# Side-chain swaps in an antibody Fv against a Streblomastix condensin-domain protein

A surface that mixes charged side chains with alanines poses a chemical problem: a binder must cover small nonpolar patches without stranding the charges beside them. Such a site, formed by helices and an adjoining loop, lies on the condensin complex subunit 1 C-terminal domain-containing protein of Streblomastix strix. All structures here are predicted, and the binding outcomes are computed from them rather than measured.

Target sequence: MLECDGINKIFALFQQTEDEYKKNQAAVCIGRLFKSREIENRQMRSEIIAHLKTMINDPDEWNKNQSRFSLKFLAQNAVNRAEIEADGFVIPEQNAD

Starting Fv: VH: DVQLQESGPGLVKPSQSLSLTCSVTGYSKNSENPVNWIRQFPGNKLEWMGYIYYKEITDYNPSLKNRVSITRDTSKNQFFLKLNSVTAEDTARYYCTRSEDNGMYWGQGTLVTVSA VL: DIVMTQSQKFMSTSVGDRVSITCKASQNVYNFLAWYQQKPGQSPKLLIYSTSNRATGVPDRFTGSGSGTDFTLTINNMKSEDLADYFCQQTLGMPRTFGAGTKLELK

Folding the sequences together gives this model.
Amino acid sequence: MLECDGINKIFALFQQTEDEYKKNQAAVCIGRLFKSREIENRQMRSEIIAHLKTMINDPDEWNKNQSRFSLKFLAQNAVNRAEIEADGFVIPEQNAD
Amino acid sequence: DVQLQESGPGLVKPSQSLSLTCSVTGYSKNSENPVNWIRQFPGNKLEWMGYIYYKEITDYNPSLKNRVSITRDTSKNQFFLKLNSVTAEDTARYYCTRSEDNGMYWGQGTLVTVSA
Amino acid sequence: DIVMTQSQKFMSTSVGDRVSITCKASQNVYNFLAWYQQKPGQSPKLLIYSTSNRATGVPDRFTGSGSGTDFTLTINNMKSEDLADYFCQQTLGMPRTFGAGTKLELK
Repeated sequence: MLECDGINKIFALFQQTEDEYKKNQAAVCIGRLFKSREIENRQMRSEIIAHLKTMINDPDEWNKNQSRFSLKFLAQNAVNRAEIEADGFVIPEQNAD
Repeated sequence: DVQLQESGPGLVKPSQSLSLTCSVTGYSKNSENPVNWIRQFPGNKLEWMGYIYYKEITDYNPSLKNRVSITRDTSKNQFFLKLNSVTAEDTARYYCTRSEDNGMYWGQGTLVTVSA
Repeated sequence: DIVMTQSQKFMSTSVGDRVSITCKASQNVYNFLAWYQQKPGQSPKLLIYSTSNRATGVPDRFTGSGSGTDFTLTINNMKSEDLADYFCQQTLGMPRTFGAGTKLELK
């Protein structure tokens, strides 16, 4: 229905869009869709996690909150968590200053 | 204080496999941080080869896929690198590292020469 | 892969000088950048993480700055023990990638 083809389309939008708002929304959406589930596509996993990490320090409160939640959702899966923590990164328990 | 030490054969013939061991001393049990293998070529270029994480989850540099594997001993103080089908271009100093604080802490490295 | 470029392979300097080593990323890496020092015969040692944070035990004369694609490691009041190779590394994307290094030499 909305998921299998939708995921590939959302990731394509994430990669191709020049609109930061749409890029942020696509990353958060993928993070939520992969709650407790491995992102098996290596490029998708790397790019989405990297982008979510950049959003944690964004001055926009929506970006801070949604990126933190998306990273926490992804981290429920061990493969996603391994990449999130690859350099000893720690997901904030709440928004940082 | 955690120390990492690499060991293994210093000379390997082309087409054979390179096998190295990383021994960790002073290791803390609360660490789930990855252990990486990184090599440094003649001329100083550094290449991240991959890591192993808690529950034997691994990720490898795509440039080395199908040739590299990283494992660990169930006794939990040793990590292993295997690189298959080596050539002279695999001659390098091989390091194991521990990921921490958005960076890496390195062992002393061991030189591996691939020569006929 | 994110390509990290250190355009100067060698830099001549003197004790007491202020030295700036640059690193350029092929794409925005935000603040996800580390600096390593490698003295002759030794392994790399973490100096700076997340662009500007000094690792434990690193003297105040080492500072990191920059963001996005352009980064600088600055050594104020250069000392003889600072003669080494210096490498940048991006910590944003996979695979992790390093600059080719900059070697500090005495004039």

Numbering is sequential along each chain, not by an antibody scheme, and binder residues are marked heavy or light. Initially, heavy CDR-H2 covers the target helix from A78 to E83, CDR-H3 meets the target loop at A86 and D87, and the light chain reaches target A50, K53, T54, E83 and D87. Each step modifies the template, meaning the best design so far.

## Step 1: light F to L at position 32 and T to D at position 91

Together, these swaps leave predicted affinity about as it is, and the template stays. In CDR-L1, light L32 trades the phenyl ring's contacts with target K53 and T54 for A50, while light N31 picks up T54. Light D91 still touches target D87 but brings like charge close, and light R96 loses its salt bridge there. Gains and losses may cancel.

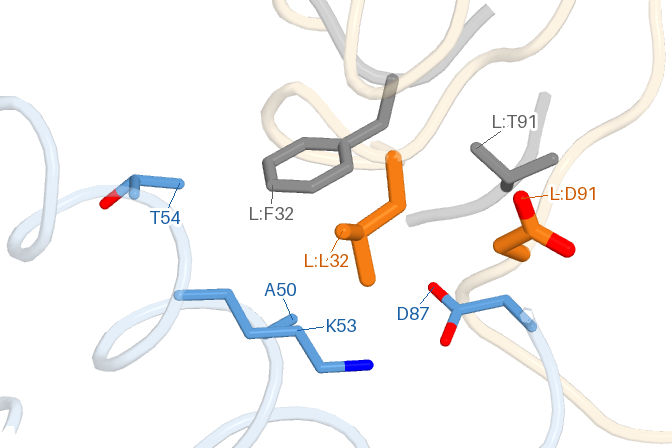
Light F to L at position 32 and T to D at position 91 near target A50, K53, T54 and D87, with old side chains gray, new ones orange and target residues blue. These views use one predicted model apiece and draw its polar contacts as dashes; the description keeps to bonds found in a majority of the models.

## Step 2: heavy P to Y at position 34 and Y to E at position 51

This pair is predicted to be strongly unfavorable and is dropped. In the template, heavy P34 rests on target A86, while heavy Y51 covers A82 and A86 and hydrogen-bonds to the E83 backbone. The variant cannot be placed reliably. A carboxylate in this acidic neighborhood is a plausible cause, though added bulk at heavy 34 could contribute.

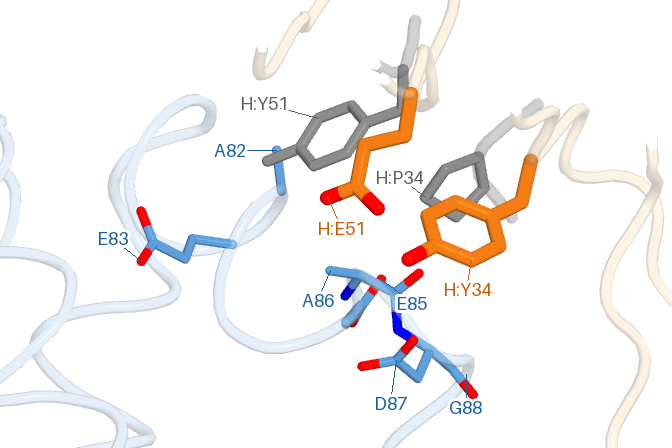
Heavy P to Y at position 34 and Y to E at position 51, overlaid on the template's pose near target A82, E83 and A86.

## Step 3: heavy D to H at position 101 and light Y to D at position 30

Computationally, the binder carrying both swaps binds far less well than the template, which stands. Heavy D101 only grazes target D87 and G88, whereas light Y30 lies against T54. Replacing that ring with a short acid may cost useful packing, but the variant's uncertain pose leaves the cause open.

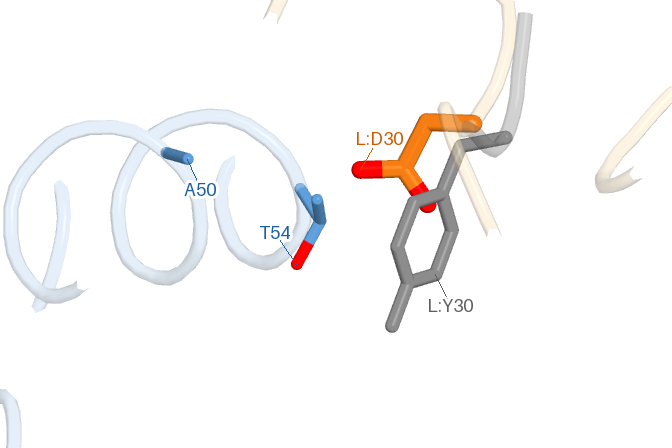
Light Y to D at position 30, overlaid on the template's pose near target A50 and T54.

## Step 4: light M to F at position 94

When this swap enters the template, predicted binding declines sharply, so it is discarded. Light M94, in CDR-L3, lies against target E83, and phenylalanine yields no dependable model of the complex. A flexible methionine presumably fits a space that a rigid ring cannot.

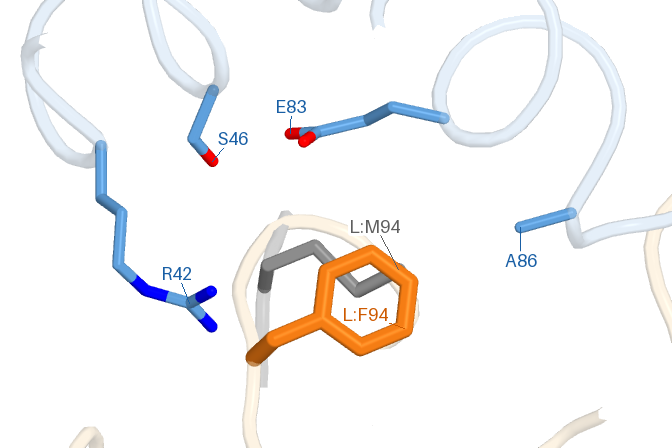
Light M to F at position 94 near target R42, S46, E83 and A86.

## Step 5: heavy Y to K at position 51

This swap greatly weakens predicted affinity and is not kept. Lysine might seem suited to target E83, yet no convincing pose emerges. Heavy Y51 bonds to that residue's backbone and covers two alanines, so its ring and hydroxyl probably matter more than charge pairing.

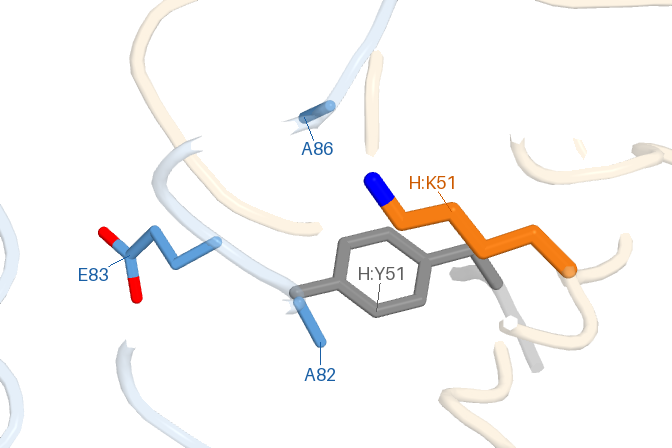
Heavy Y to K at position 51 near target A82, E83 and A86.

## Step 6: light G to R at position 93

This swap is predicted to be favorable and enters the template. Light G93 in CDR-L3 hardly reaches target S46, whereas light R93 packs against A50. No salt bridge appears, so the gain may come from the long side chain covering more of the helix.

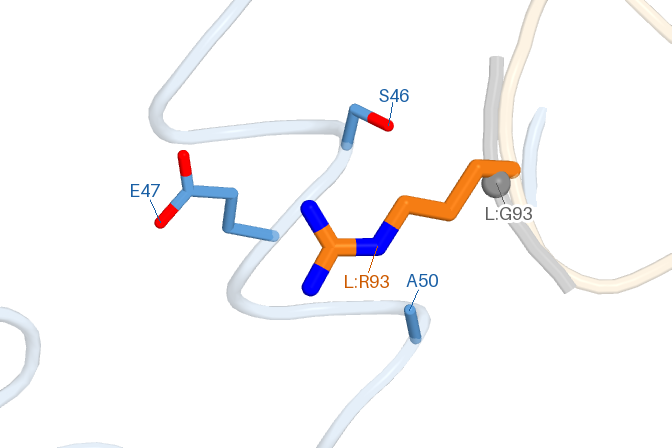
Light G to R at position 93 near target S46, E47 and A50.

## Step 7: heavy I to S at position 57 and light Y to I at position 30

Computationally, this variant binds much less favorably than the template and is set aside. Heavy I57 covers target A78 and V79, a nonpolar patch that serine seems too small and polar to fill. Light 30 also loses the ring that touches target T54. Without a trustworthy pose, either swap could be responsible.

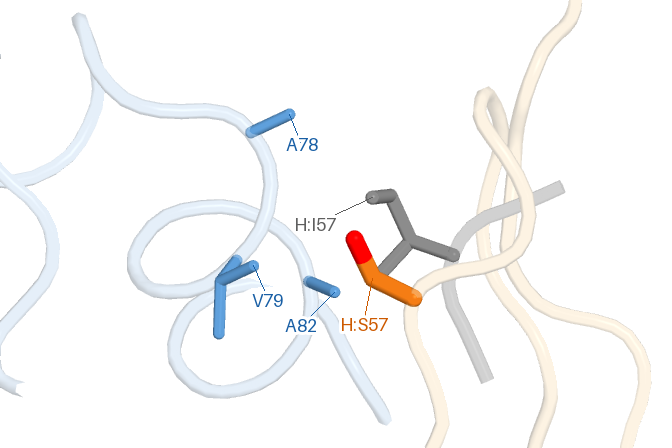
Heavy I to S at position 57 near target A78, V79 and A82.

## Step 8: heavy S to N at position 99 and light F to L at position 32

With these swaps introduced, predicted binding falls steeply, and the template stays. Heavy S99 hydrogen-bonds to the target A86 backbone and touches D87, while light F32 now contacts target K53, T54 and F89. The variant has no settled pose. Asparagine may crowd the loop, or leucine may miss the ring's contacts.

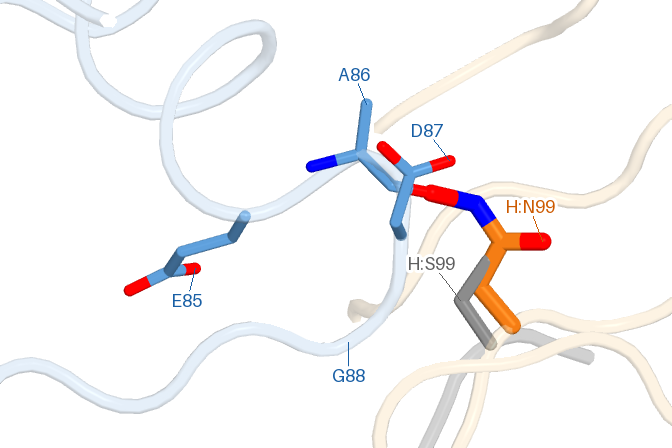
Heavy S to N at position 99 near target E85, A86, D87 and G88.

## Step 9: heavy P to H at position 34 and E to L at position 100

The pair improves predicted affinity, and both swaps are carried forward. In CDR-H1, heavy P34 by now only brushes target E85 and A86. Heavy H34 packs on both and on A82, and hydrogen-bonds to the A82 and E85 backbones, as proline cannot. Heavy 100 remains marginal, but losing an acid near target D87 could also help.

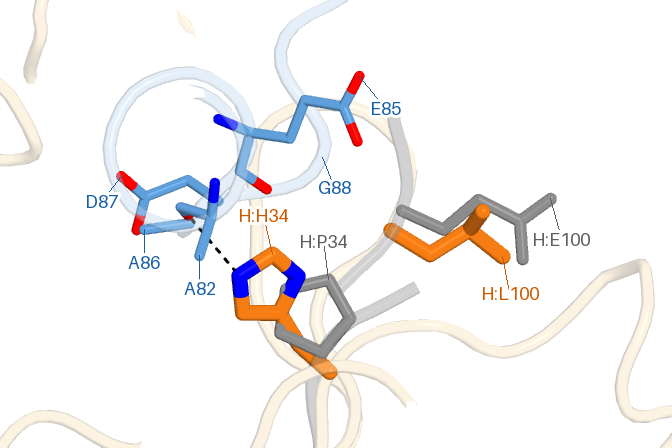
Heavy P to H at position 34 and E to L at position 100 near target A82 and E85 to G88.

## Step 10: heavy S to V at position 99

Valine here has essentially no predicted effect, and serine stays. Heavy V99 packs on target A86 and D87 but gives up the hydrogen bond to the A86 backbone. Bonds from heavy H34 to target E85 and heavy G103 to target D87 also disappear. Extra nonpolar contact may compensate.

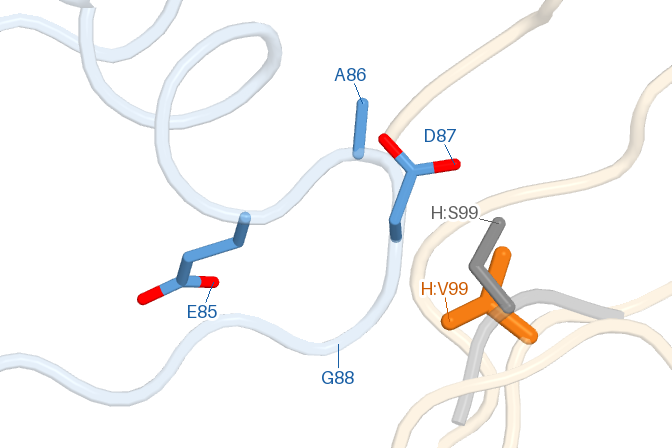
Heavy S to V at position 99 near target E85, A86, D87 and G88.

## Step 11: heavy Y to S at position 54 and D to K at position 101

Computationally, this variant binds comparably to the template, which is retained. Neither residue at heavy 54 contacts the target consistently, and heavy K101 merely skims target G88. Heavy H34 loses its bond to target E85, and heavy S99 its packing on D87. Both swapped positions appear peripheral.

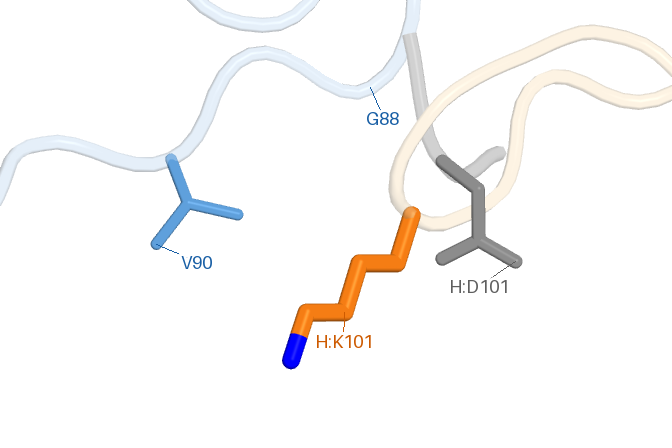
Heavy D to K at position 101 near target G88 and V90.

## Step 12: light Y to F at position 30 and F to L at position 32

When both swaps are introduced, predicted binding declines, and neither is kept. Light F30 preserves the contact with target T54. Light L32 keeps target K53 but exchanges F89 for A50, and light M94 leaves target E83. Lost aromatic packing may contribute, although leucine was tolerated in the different setting of step 1.

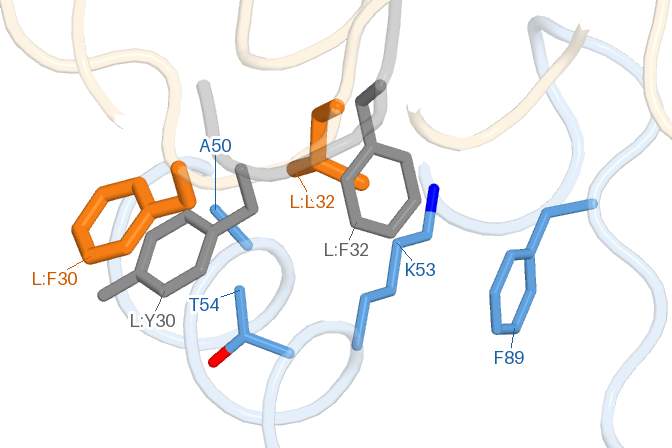
Light Y to F at position 30 and F to L at position 32 near target A50, K53, T54 and F89.

## Step 13: light R to V at position 96

This swap leaves predicted affinity roughly unchanged, so arginine remains. Light R96 forms a salt bridge with target D87 but sits near the like charge of K53. Valine makes no lasting contact, while light R93 gains a hydrogen bond to target S46 and light M94 reaches A86. These gains and the relieved repulsion may offset the lost bridge.

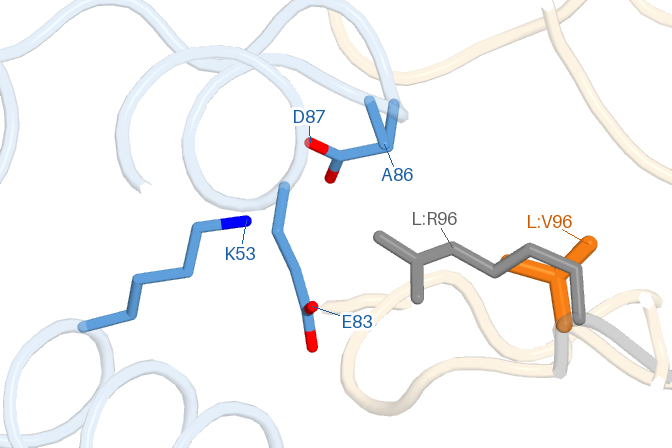
Light R to V at position 96 near target K53, E83, A86 and D87.

## Step 14: heavy Y to R at position 51 and Y to L at position 53

The combination is computed to be highly unfavorable and is dropped. Heavy R51 forms a salt bridge with target E83 but abandons the alanines and the backbone bond. Heavy L53 keeps target A82 while losing hydrogen bonds to R81 and E85, and heavy H34 loses its backbone bonds too. The new bridge apparently cannot replace this network.

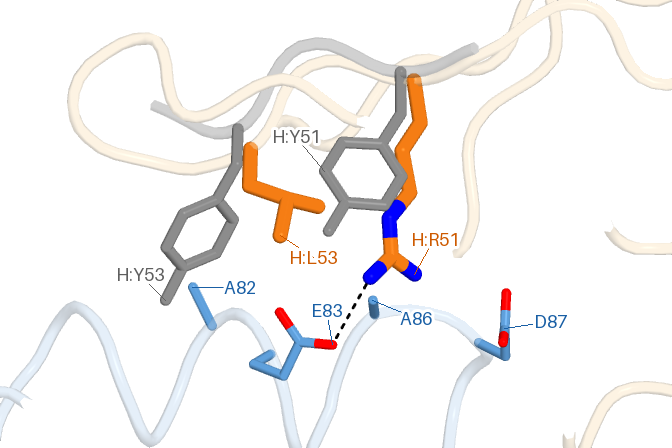
Heavy Y to R at position 51 and Y to L at position 53 near target A82, E83 and A86, with the template overlaid on the new pose.

## Step 15: heavy L to M at position 100 and light Y to H at position 30

Computationally, this variant binds more favorably than the template and replaces it. Light H30 touches target T54 as tyrosine does, and heavy M100, like leucine, scarcely meets target D87 and G88. The contacts explain neither the gain nor which swap supplies it.

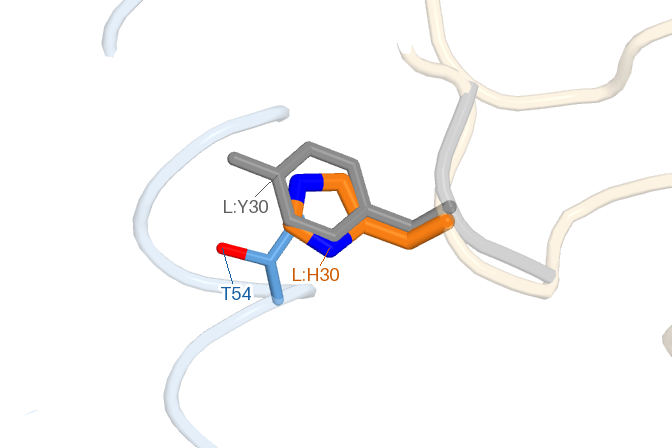
Light Y to H at position 30 near target T54.

## Step 16: heavy Y to R at position 51 and D to K at position 101

With this pair introduced, predicted binding drops markedly, and the template stands. Heavy R51 again trades tyrosine's contacts for a salt bridge with target E83. Heavy Y53 shifts its hydrogen bond from target R81 to R45, and heavy I57 loses A78. Heavy K101 remains peripheral and was tolerated in step 11, making arginine the likelier cause.

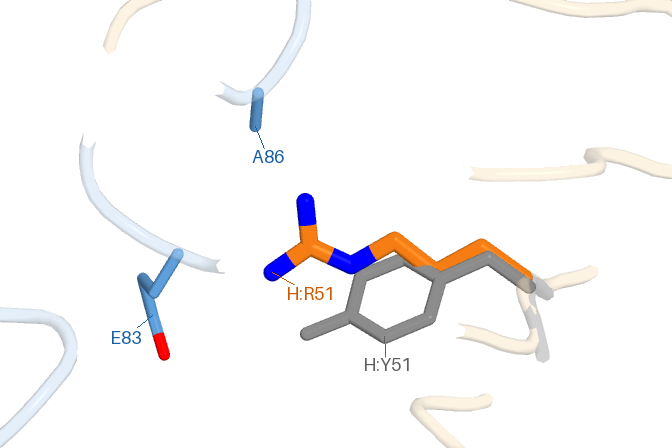
Heavy Y to R at position 51 near target E83 and A86, with the template overlaid on the new pose.

## Step 17: light F to I at position 32

This swap weakens predicted affinity and is not adopted. Light I32 retains target K53 but loses F89. Heavy Y60 and P62 release target R42, and the backbone bond of heavy N102 moves from target D87 to G88. The ring may help seat the whole Fv in this template.

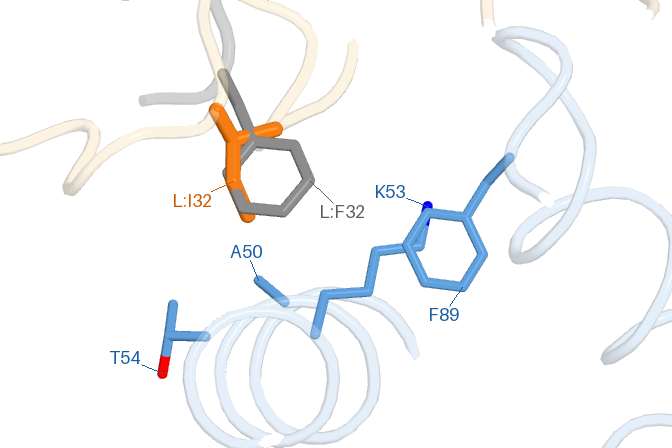
Light F to I at position 32 near target A50, K53, T54 and F89.

## The resulting design

The best design comes from step 15 and differs from the start at heavy H34 and M100 and light H30 and R93. Its interface is confidently modelled, and its predicted binding is far better than the starting Fv's.

Final Fv: VH: DVQLQESGPGLVKPSQSLSLTCSVTGYSKNSENHVNWIRQFPGNKLEWMGYIYYKEITDYNPSLKNRVSITRDTSKNQFFLKLNSVTAEDTARYYCTRSMDNGMYWGQGTLVTVSA VL: DIVMTQSQKFMSTSVGDRVSITCKASQNVHNFLAWYQQKPGQSPKLLIYSTSNRATGVPDRFTGSGSGTDFTLTINNMKSEDLADYFCQQTLRMPRTFGAGTKLELK

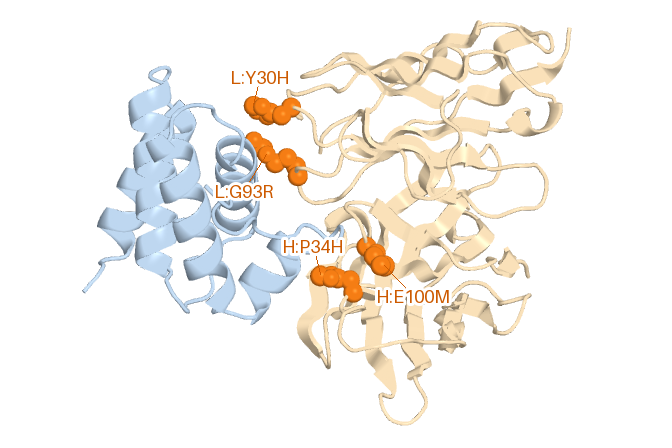
The final complex, with the target pale blue, the binder pale orange and side chains that differ from the start as orange spheres.

## What the target wants

The predictions favor packing on the target's alanines combined with hydrogen bonds to its backbone. Heavy Y51 and H34 do both around target A82 to A86. Beside them, heavy Y53 bonds to target R81, hydrophobic heavy I57 covers A78 and V79, and acidic heavy D59 pairs with R42. At the target loop, serine or valine suits heavy 99, while the heavy N102 and G103 backbones hold D87.

On the light chain, the models favor a long side chain at 93 over target A50, flexible methionine at 94, and phenylalanine at 32 against target K53 and F89. All the leading designs keep a ring at light 30, by target T54. The light R96 salt bridge appears dispensable.

The predictions argue against a charged residue at heavy 51, even one that forms a salt bridge, and against phenylalanine at light 94 or isoleucine at light 32. Serine at heavy 57, asparagine at heavy 99 and aspartate or isoleucine at light 30 are also suspect, though each appears only alongside another swap.